The target was a DUF3347 domain-containing protein from Bacteroidota, and the sequence modelled may be only one domain of it. The binder was a nanobody, a single antibody domain that makes contact mostly through three loops, CDR1, CDR2 and CDR3. Residues in both chains are numbered sequentially from the first one shown. All structures here are computed, and the binding changes are likewise a model's forecasts, not laboratory observations.

Target sequence: MKTIILIAVASISILACNSDDKQSQETSVTGTDTSQTEAQASPGVNSINPIKEVVSSYLNLKNALANDDGKAAALAGSAVQKAIANADTASFSADQKKMFAEVNEDAIEHAEHIAANATNIEHQREHFETLSKDLYDMVKAFGTSQTLYQTHCPMYNKNKGANWLSETKEVKNPYFGSKMLTCGEVKEQIN

Starting nanobody, the first baseline: QVQLQESGGGLVQAGGSLRLSCATSTHLFRLDFVAWFRQAPGKEREFVAVLSIIGGRADYANSVKNRFTISRDNAKNTVYLQMNSLKPEDTAVYYCAAKELSSDPFYSGGDVNWGQGTQVTVSS

Computed backbone of the complex, before any changes:
């Protein structure tokens, strides 16, 4: 049974040489995150974008994980769960209803696990990976009121890689946090 | 704790080539991955390349694809970064990083170790 370990493609975390930049913990920069730019640029769209709160709470979650803050991540996970559950589906097109039905329960389940695991950030990050896939699908189906960046780190999940959405091009990796904060590259800009 | 020592940096003219070495204190098959990062003055450290040891898969930053190649020599416990068609923009301190394989096949956490870095300077 232990020989299976040799097959594990686990790519994980760097916390070497303290090259992780404590300045990358500039959490003071993120307090007003995305609302400054895109939300102000599209005020009418904001009032009818059914996943705006899902995206906003997801970005808070992403930033908490990038800062190695499992307690903040758990709070943000609860907010994501609530935002998905409270999404107003009355205005959805048929295609949007179908896509949402396919992903909403999965996304809620992962957000619940993140909320329930404030003291186990590695477990939160495992759920965050799948939640990020669900979020990407939602953003592609519903659009976004702000520019988002699909970012990829090739080393997470046994070197299978993992994606996340970010409000900035700056790479602040939520899977590794300070261990490998700059692991990633923007692969797609979503307007 | 795996120890890493970079070597092979130096001064090279634009268009030239250089090969960096990352010697590890343990057999490569005990490692999950070995990666290269670089940090230019006044910039954040950025990903360059990674080699997944067990699977042999290599991945590269877009800025270095088709110019840089990561490879290994298991007998020497060394991972290499071959850098061709060098540009002044490649000037940086280059660091290798590695993570040991976990005994738990499902555990993705754990420490990553970094080398001290080697300076690469590309003159125009």
């Amino acid at each position: 049974m232990k020989t299976i370990i040799l097959i594990a493609v686990a790519s994980i975390s760097i916390l070497a040489c303290n090259s992780d930049d404590k300045q990358s913990q500039e959490t003071s920069v993120t307090g007003t995150d995305t609302s400054q730019t895109e939300a102000q640029a599209s005020p009418g769209v904001n009032s009818i974008n059914p996943i705006k709160e899902v995206v906003s709470s997801y970005l808070n979650l992403k930033n908490a994980l990038a800062n190695d803050d499992g307690k903040a991540a758990a709070l943000a996970g609860s907010a994501v769960q609530k935002a998905i559950a409270n999404a107003d589906t009355a205005s959805f097109s048929a295609d949007q209803k179908k896509m949402f039905a396919e992903v909403n329960e999965d996304a809620i389940e992962h957000a619940e696990h993140i909320a329930a695991n404030a003291t186990n950030i590695e477990h939160q990050r495992e759920h965050f990976e799948t939640l990020s896939k669900d979020l990407y699908d939602m953003v592609k189906a519903f659009g976004t009121s702000q520019t988002l960046y699909q970012t990829h780190c090739p080393m997470y999940n046994k070197n299978k890689g993992a994606n996340w959405l970010s409000e900035t091009k700056e790479v602040k990796n939520p899977y590794f946090g300070s261990k490998m904060l700059t692991c990633g590259e923007v692969k797609e800009q979503i307007n | 704790q795996v120890q890493l020592q970079e070597s092979g940096g130096g001064l090279v003219q634009a268009g030239g080539s250089l090969r960096l070495s990352c010697a590890t204190s343990t057999h490569l098959f005990r490692l999950d991955f070995v990666a290269w990062f670089r940090q230019a003055p006044g910039k954040e450290r950025e990903f360059v390349a990674v080699l997944s040891i067990i699977g042999g898969r290599a991945d590269y930053a877009n800025s270095v694809k088709n110019r840089f190649t990561i490879s290994r020599d298991n007998a020497k416990n060394t991972v290499y970064l071959q850098m061709n068609s060098l540009k002044p923009e490649d000037t940086a301190v280059y660091y290798c990083a590695a993570k040991e394989l976990s005994s738990d096949p499902f555990y993705s956490g754990g420490d990553v170790n970094w080398g001290q870095g080697t300076q690469v300077t590309v003159s125009s």

The site on the target is built mainly from two loop stretches. One runs from Pro154 to Asn159, and the other includes Phe176, Lys179, Met180 and Cys183. Glu122 and Glu126 on a helix and Glu185 on a strand lie at its edges. The surface is therefore mixed: greasy at Pro154, Met155, Phe176 and Met180, polar at Asn157 and Asn159, and positively charged at Lys158 and Lys179.

In the starting model, the binder's CDR1 and CDR2 covered the first loop. Asp32, Ser52 and Arg57 hydrogen-bonded to target Asn159, while Phe33, Phe37, Phe47 and Val50 lay against Met155 and its neighbours. CDR3 contributed less, mainly through Pro105 and Tyr107. Binder Glu44 sat near target Glu170, and binder Lys65 near target Lys187, two pairings of like charge.

The first variant carried the mutation Ser103 to Trp, in CDR3. Due to this change, the interaction was predicted to be undermined, and the baseline stayed as it was. Ser103 had made no steady contact with the target, so no known interaction was given up. The model could not place the variant with confidence, which leaves the new contacts unreadable. A plausible inference is that a large aromatic side chain was hard to accommodate here.

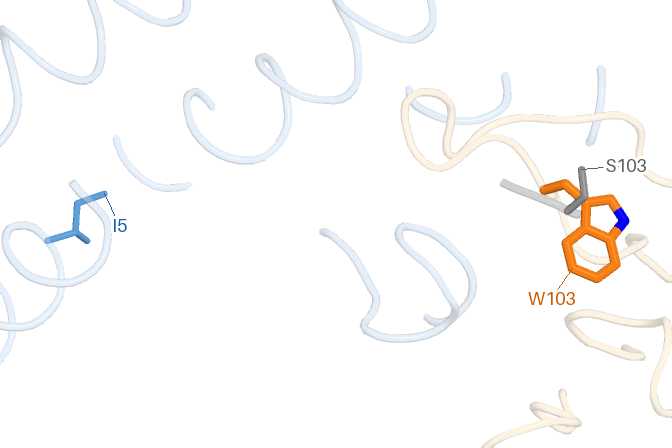
Ser103 to Trp in the binder, with the old side chain in gray, the new one in orange and target residue Ile5 in blue. Dashes in these pictures mark polar contacts in a single prediction; the text goes by what most predictions agree on, which may be fewer bonds.

The next mutation was Asp32 to Gly, in CDR1. The predicted binding verdict for Asp32 to Gly in the binder was worsened, and Asp32 was kept. Asp32 had hydrogen-bonded to target Asn159. Glycine has no side chain with which to replace that bond, which probably contributed, although the variant's own placement was too uncertain to confirm it.

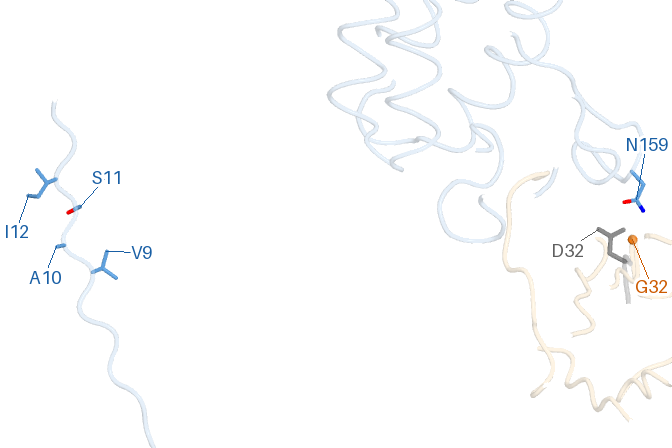
Asp32 to Gly in the binder, shown with target residue Asn159 and the stretch from Val9 to Ile12.

A double variant followed, with Phe33 to Trp in CDR1 and Ser108 to Ile in CDR3. Set against the baseline, its predicted binding was far inferior, and neither mutation was carried forward. Phe33 had rested against target Met155 and Met180, while Ser108 only grazed Tyr156. No reliable arrangement emerged for the pair. The larger Trp may have overfilled its position, but the two changes were made together and their shares cannot be separated.

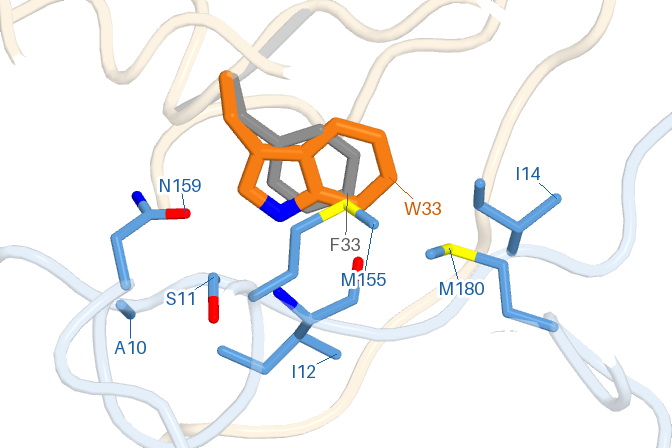
Phe33 to Trp, with the variant laid onto the earlier design's pose near target Met155, Asn159 and Met180.

Phe33 to Tyr was then combined with Asn113 to Asp, the latter in CDR3. Due to this pair, the interaction was predicted to be severely undermined, so the baseline was unchanged. Phe33 still had its contacts with target Met155 and Met180 to lose, whereas Asn113 had no steady contact. Tyr adds a polar hydroxyl to the ring, which may suit a greasy contact less well. The model's uncertainty about the variant's position prevents a firmer reading.

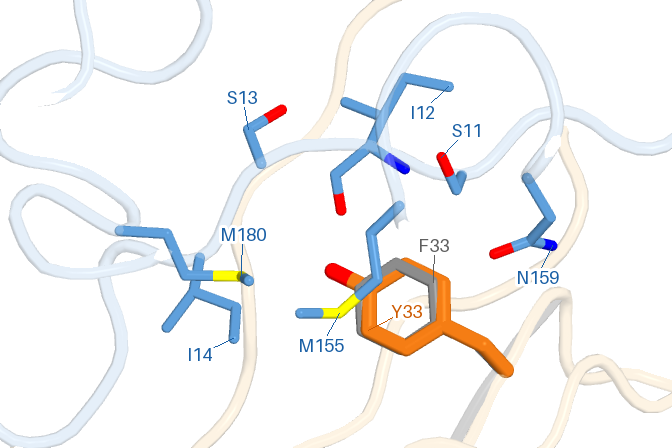
Phe33 to Tyr, with the variant laid onto the earlier design's pose near target Met155, Asn159 and Met180.

Ile54 to Met in CDR2 was paired with Ser102 to Gly in CDR3. The predicted binding verdict for the two mutations in the binder was worsened, and both were set aside. Neither original residue had a steady contact with the target, and the variant's pose was not dependable. The contacts therefore offer no explanation for the loss.

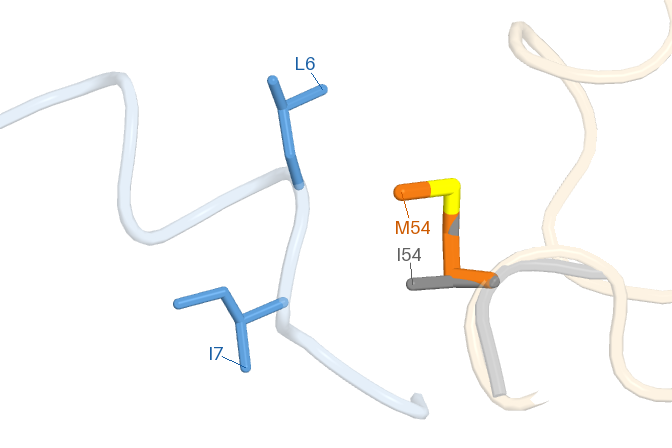
Ile54 to Met, with the variant laid onto the earlier design's pose near target Leu6 and Ile7.

Phe33 to Tyr was also modelled alone. Set against the baseline, this variant was predicted to bind far less well, so Phe33 remained. The single mutation shows that Tyr at this position was enough for a large predicted loss without any change at Asn113. The same inference applies: the added hydroxyl may sit poorly where Phe33 had met target Met155 and Met180. Once again the modelled pose was too unsure to show what replaced those contacts.

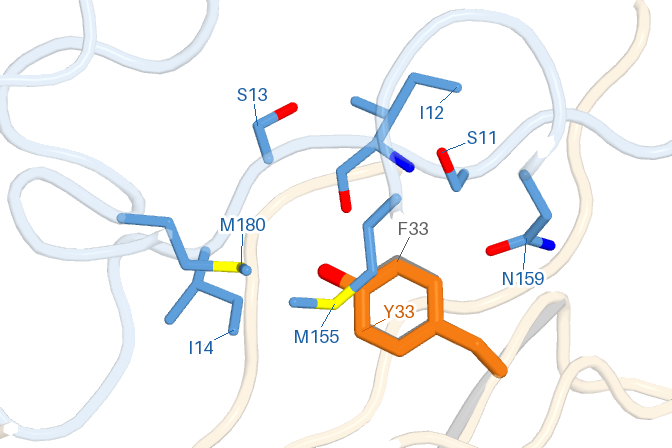
Phe33 to Tyr as a single mutation, laid onto the earlier design's pose near target Met155, Asn159 and Met180.

Asp32 was next changed to Gln. Due to Asp32 to Gln, the interaction was predicted to be heavily undermined, and the baseline kept its Asp. Gln is polar and could in principle hydrogen-bond to target Asn159, as Asp32 had done. It is also longer and uncharged, so polarity alone was apparently not sufficient. With no trustworthy pose, the contacts do not show why it fared so badly.

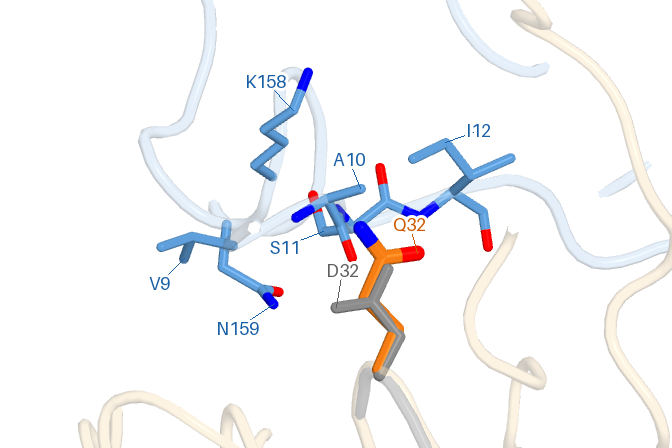
Asp32 to Gln, with the variant laid onto the earlier design's pose near target Lys158 and Asn159.

Phe33 to Ala replaced the large ring in CDR1 with a very small side chain. The predicted binding verdict for Phe33 to Ala in the binder was greatly improved, and this variant became the baseline. Phe33's packing on target Met155 and Met180 gave way to slight contact with Met155 and Asn159, and the whole pose shifted. Phe37 and Phe47 also lost their contact with Met155. In exchange, CDR3 residue Lys99 hydrogen-bonded to Met155's backbone and to Asn159, and lay against Met155. The likely benefit of Ala was its small size, which may have allowed this closer role for Lys99.

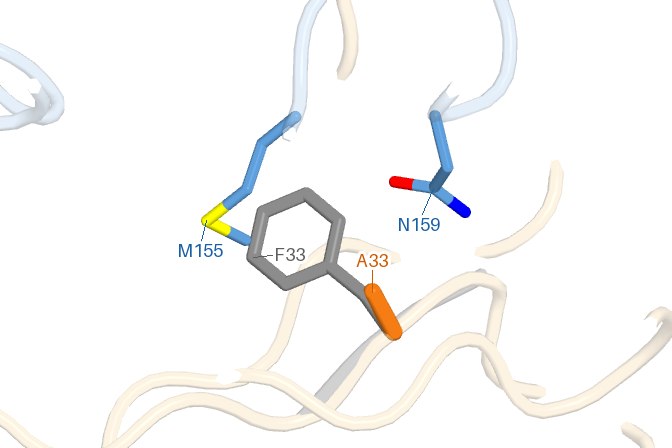
Phe33 to Ala, with the old binder laid onto the new pose near target Met155 and Asn159.

On this new baseline, Ser52 to His in CDR2 was combined with Lys99 to Asn in CDR3. Set against the baseline, the variant was predicted to be inferior, and neither change was retained. His52 kept a hydrogen bond to target Asn159 and added contact with Pro154. Asn99, however, lost both of Lys99's hydrogen bonds and made only slight contact with Met155 and Phe176. Its shorter side chain probably could not replace Lys, although the paired design does not isolate that effect. Backbone hydrogen bonds from Asp32, Tyr107 and Ser108 also disappeared.

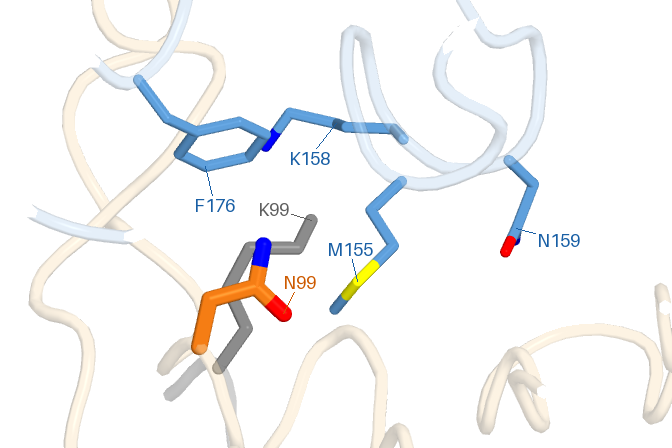
Lys99 to Asn in the binder, shown with target Met155, Lys158, Asn159 and Phe176.

Ala35 to Leu in CDR1 and Arg57 to Val in CDR2 came next. Due to these mutations, the interaction was predicted to be badly undermined, and the baseline was retained. Ala35 had packed against target Met155, and Arg57 had hydrogen-bonded to the backbone of Asn159. Val cannot make a side-chain hydrogen bond, while Leu is bulkier than Ala; either feature might have contributed. The pose was unreliable and the pair leaves the cause unresolved.

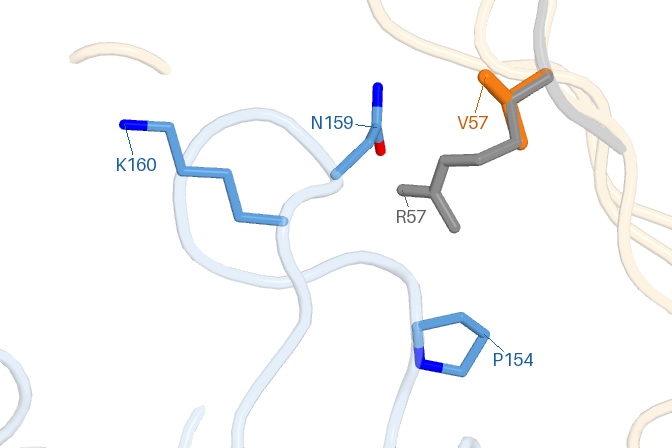
Arg57 to Val, with the variant laid onto the earlier design's pose near target Pro154, Asn159 and Lys160.

The following variant joined Asp59 to Asn in CDR2 with Phe106 to Gln in CDR3. The predicted binding verdict for this pair in the binder was worsened, so neither was adopted. Asn59 still lay against target Pro154, and Gln106 kept only slight contact, now touching Lys158 as well as Glu126. The altered positions therefore explain little. Losses appeared elsewhere in CDR3: Lys99's bond to Asn159, and the backbone bonds from Tyr107 to Lys158 and Ser108 to Asn157.

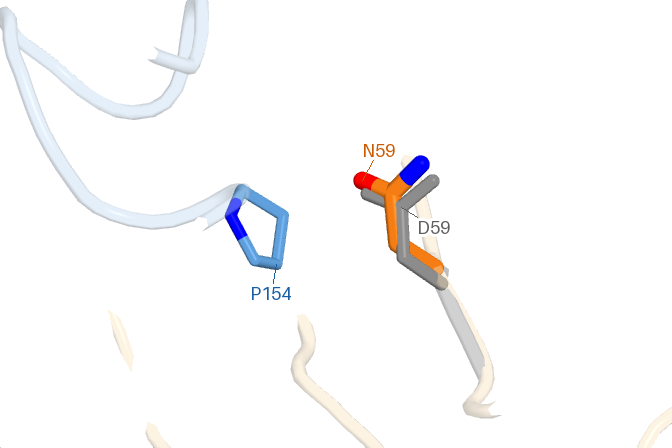
Asp59 to Asn in the binder, shown beside target Pro154.

Ser52 to Thr was then tested with Lys99 to Arg. Set against the baseline, the variant was predicted to bind much less well, and Ser52 and Lys99 stayed. Arg99 preserved the hydrogen bonds to Met155's backbone and Asn159 but lost the packing on Met155 and Phe176. Thr52 still touched Asn159 without hydrogen-bonding to it. Keeping a positive charge at position 99 was evidently not enough in this pairing, perhaps because the bulkier Arg could not settle as Lys had.

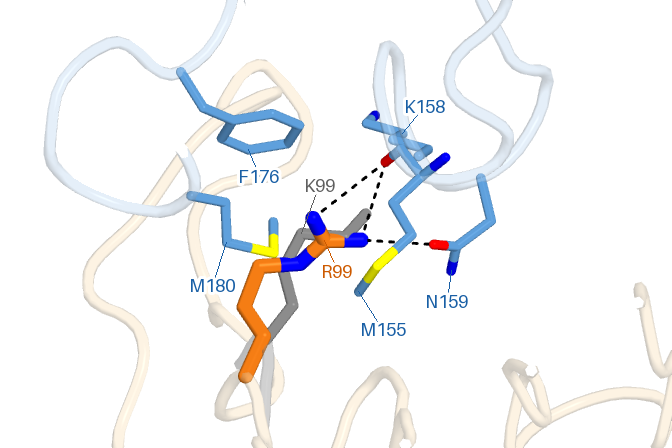
Lys99 to Arg in the binder, shown with target Met155, Lys158, Asn159, Phe176 and Met180.

Ala35 to Gly was paired with Gly109 to His in CDR3. Due to the two mutations, the interaction was predicted to be strongly undermined, and the baseline did not change. Gly35 gave up Ala35's contact with target Met155, consistent with losing its small greasy side chain. His109 gained packing on Tyr156 and Phe176, yet that did not compensate. Backbone bonds from Tyr107 and Ser108 vanished, as did the salt bridge between binder Asp111 and target Lys179.

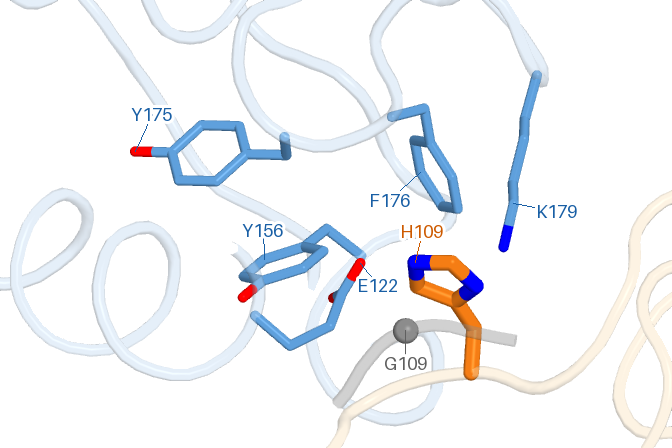
Gly109 to His in the binder, shown with target Glu122, Tyr156, Tyr175, Phe176 and Lys179.

Position 33 was revisited with Ala33 to Val. The predicted binding verdict for Ala33 to Val in the binder was much worsened, and Ala33 was kept. Ala33 had made only slight contact with target Met155 and Asn159. Val is greasy too, but larger, so the loss suggests that space was tight here. The variant lacked a settled pose, so this remains an inference from size.

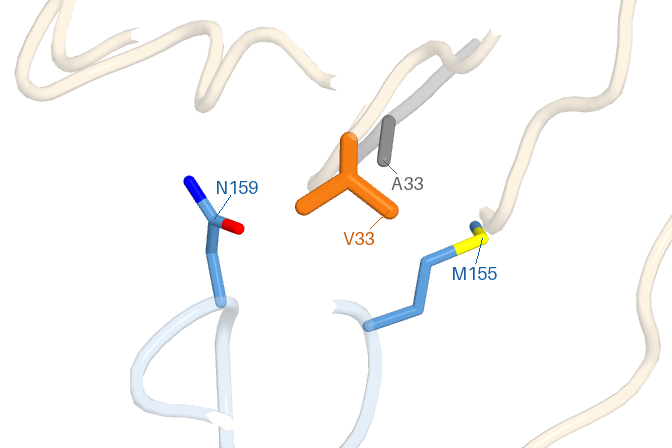
Ala33 to Val in the binder, shown with target Met155 and Asn159.

Two large aromatics were introduced together: Ser52 to Phe in CDR2 and Gly110 to Trp in CDR3. Set against the baseline, this variant was predicted to be far inferior, and both were dropped. Ser52 had hydrogen-bonded to target Asn159, a bond Phe's side chain cannot make, while Gly110 had only brushed Lys179. The added bulk may also have interfered, but the uncertain pose and the pairing prevent a firm attribution.

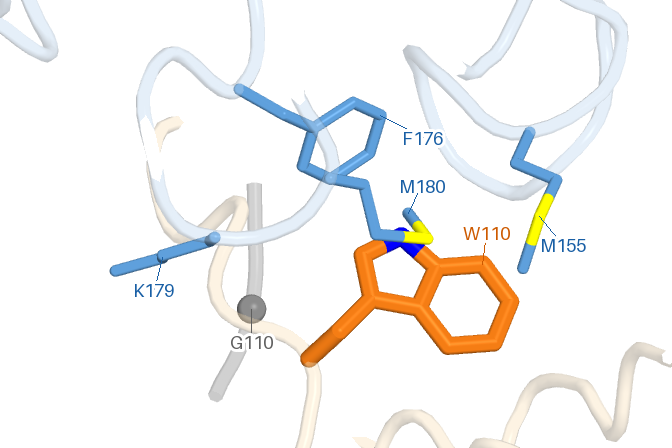
Gly110 to Trp, with the variant laid onto the earlier design's pose near target Met155, Phe176, Lys179 and Met180.

Asp32 to Ser in CDR1 was combined with Ser108 to Asp in CDR3. Due to this pair, the interaction was predicted to be reinforced, and the variant became the new baseline. Ser32 retained both its backbone and side-chain hydrogen bonds to target Asn159. Asp108 exchanged Ser108's contact with Tyr156 and backbone bond to Asn157 for side-chain hydrogen bonds to the backbones of Asn157 and Lys158, and packed against both residues. Its negative charge plausibly suits the neighbourhood of Lys158. The gain came despite losing Lys99's packing on Met155, Tyr107's backbone bond and the Asp111 salt bridge, and it cannot be assigned to either mutation alone.

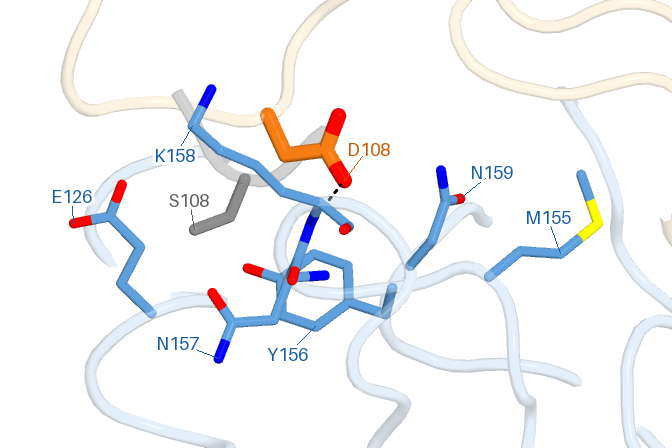
Ser108 to Asp in the binder, shown with target Tyr156, Asn157, Lys158 and Asn159 among its neighbours.

In CDR2, Ser52 to Asp was joined with Arg57 to Ser. The predicted binding verdict for the two mutations in the binder was improved, and they entered the baseline. Ser52 had been packing on target Asn159; Asp52 kept that contact and added a hydrogen bond to the same residue. Ser57 lost Arg57's hydrogen bond to Asn159's backbone and made no steady contact of its own. The polar Asp probably helped offset that loss, although the variant does not isolate its effect.

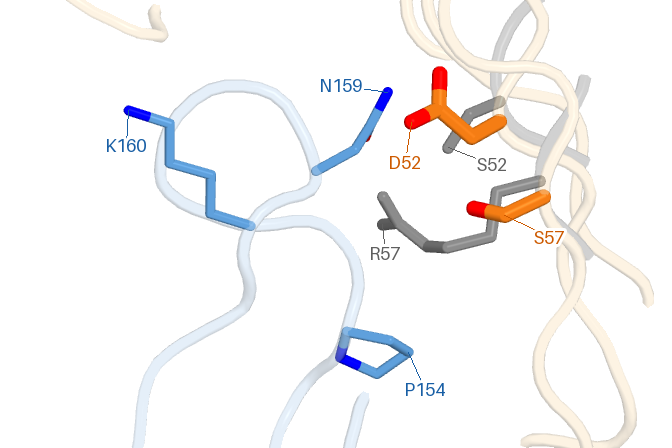
Ser52 to Asp and Arg57 to Ser in the binder, shown with target Pro154, Asn159 and Lys160.

This variant was the overall best, predicted to bind far better than the starting nanobody, with a confidently modelled interface. It combined Ser32, Ala33, Asp52, Ser57 and Asp108.

Final sequence: QVQLQESGGGLVQAGGSLRLSCATSTHLFRLSAVAWFRQAPGKEREFVAVLDIIGGSADYANSVKNRFTISRDNAKNTVYLQMNSLKPEDTAVYYCAAKELSSDPFYDGGDVNWGQGTQVTVSS

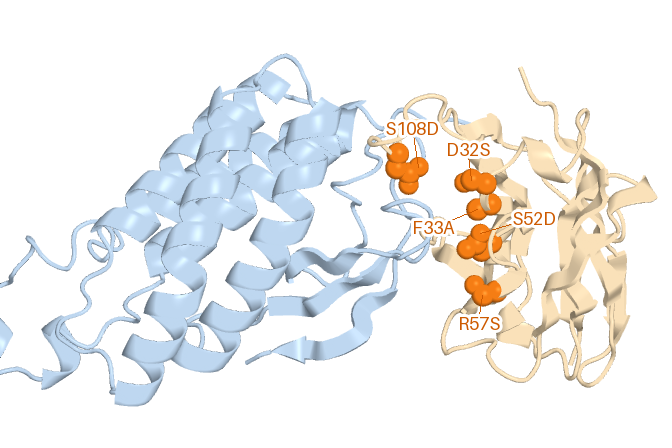
The whole final complex, with the target in pale blue, the binder in pale orange and the side chains that differ from the start as orange spheres.

For this target, the predictions favor a binder that wraps the Pro154 to Asn159 loop with small and polar side chains and reaches the Phe176 to Met180 region through CDR3. Position 33 has the clearest lesson: Ala was favored, while Tyr alone and Val alone both fared far worse than the baselines they were tested on. Ala35, touching Met155, is also best kept, though Leu and Gly there were each tried only alongside another mutation.

Lys99 deserves protection for its hydrogen bonds to Met155's backbone and Asn159 and its contact with Phe176; neither Asn nor Arg replaced it successfully in the pairs tested. Asp is favored at 52, facing Asn159, and at 108, beside Asn157 and Lys158, again with the credit shared. At 32, Ser worked within a successful pair, while Gly and Gln lost ground on the starting design. Arg57 appears dispensable when Asp52 is present.

Around these positions, the framework contacts of Phe37, Phe47 and Asn62 are worth preserving, as are those of Val50 and Asp59 in CDR2. The main things to avoid are extra bulk at position 33 and, more tentatively, large aromatics at 52, 103 and 110. Glu44 still sits near target Glu170, an unfavorable-looking pairing of like charges that none of these variants addressed.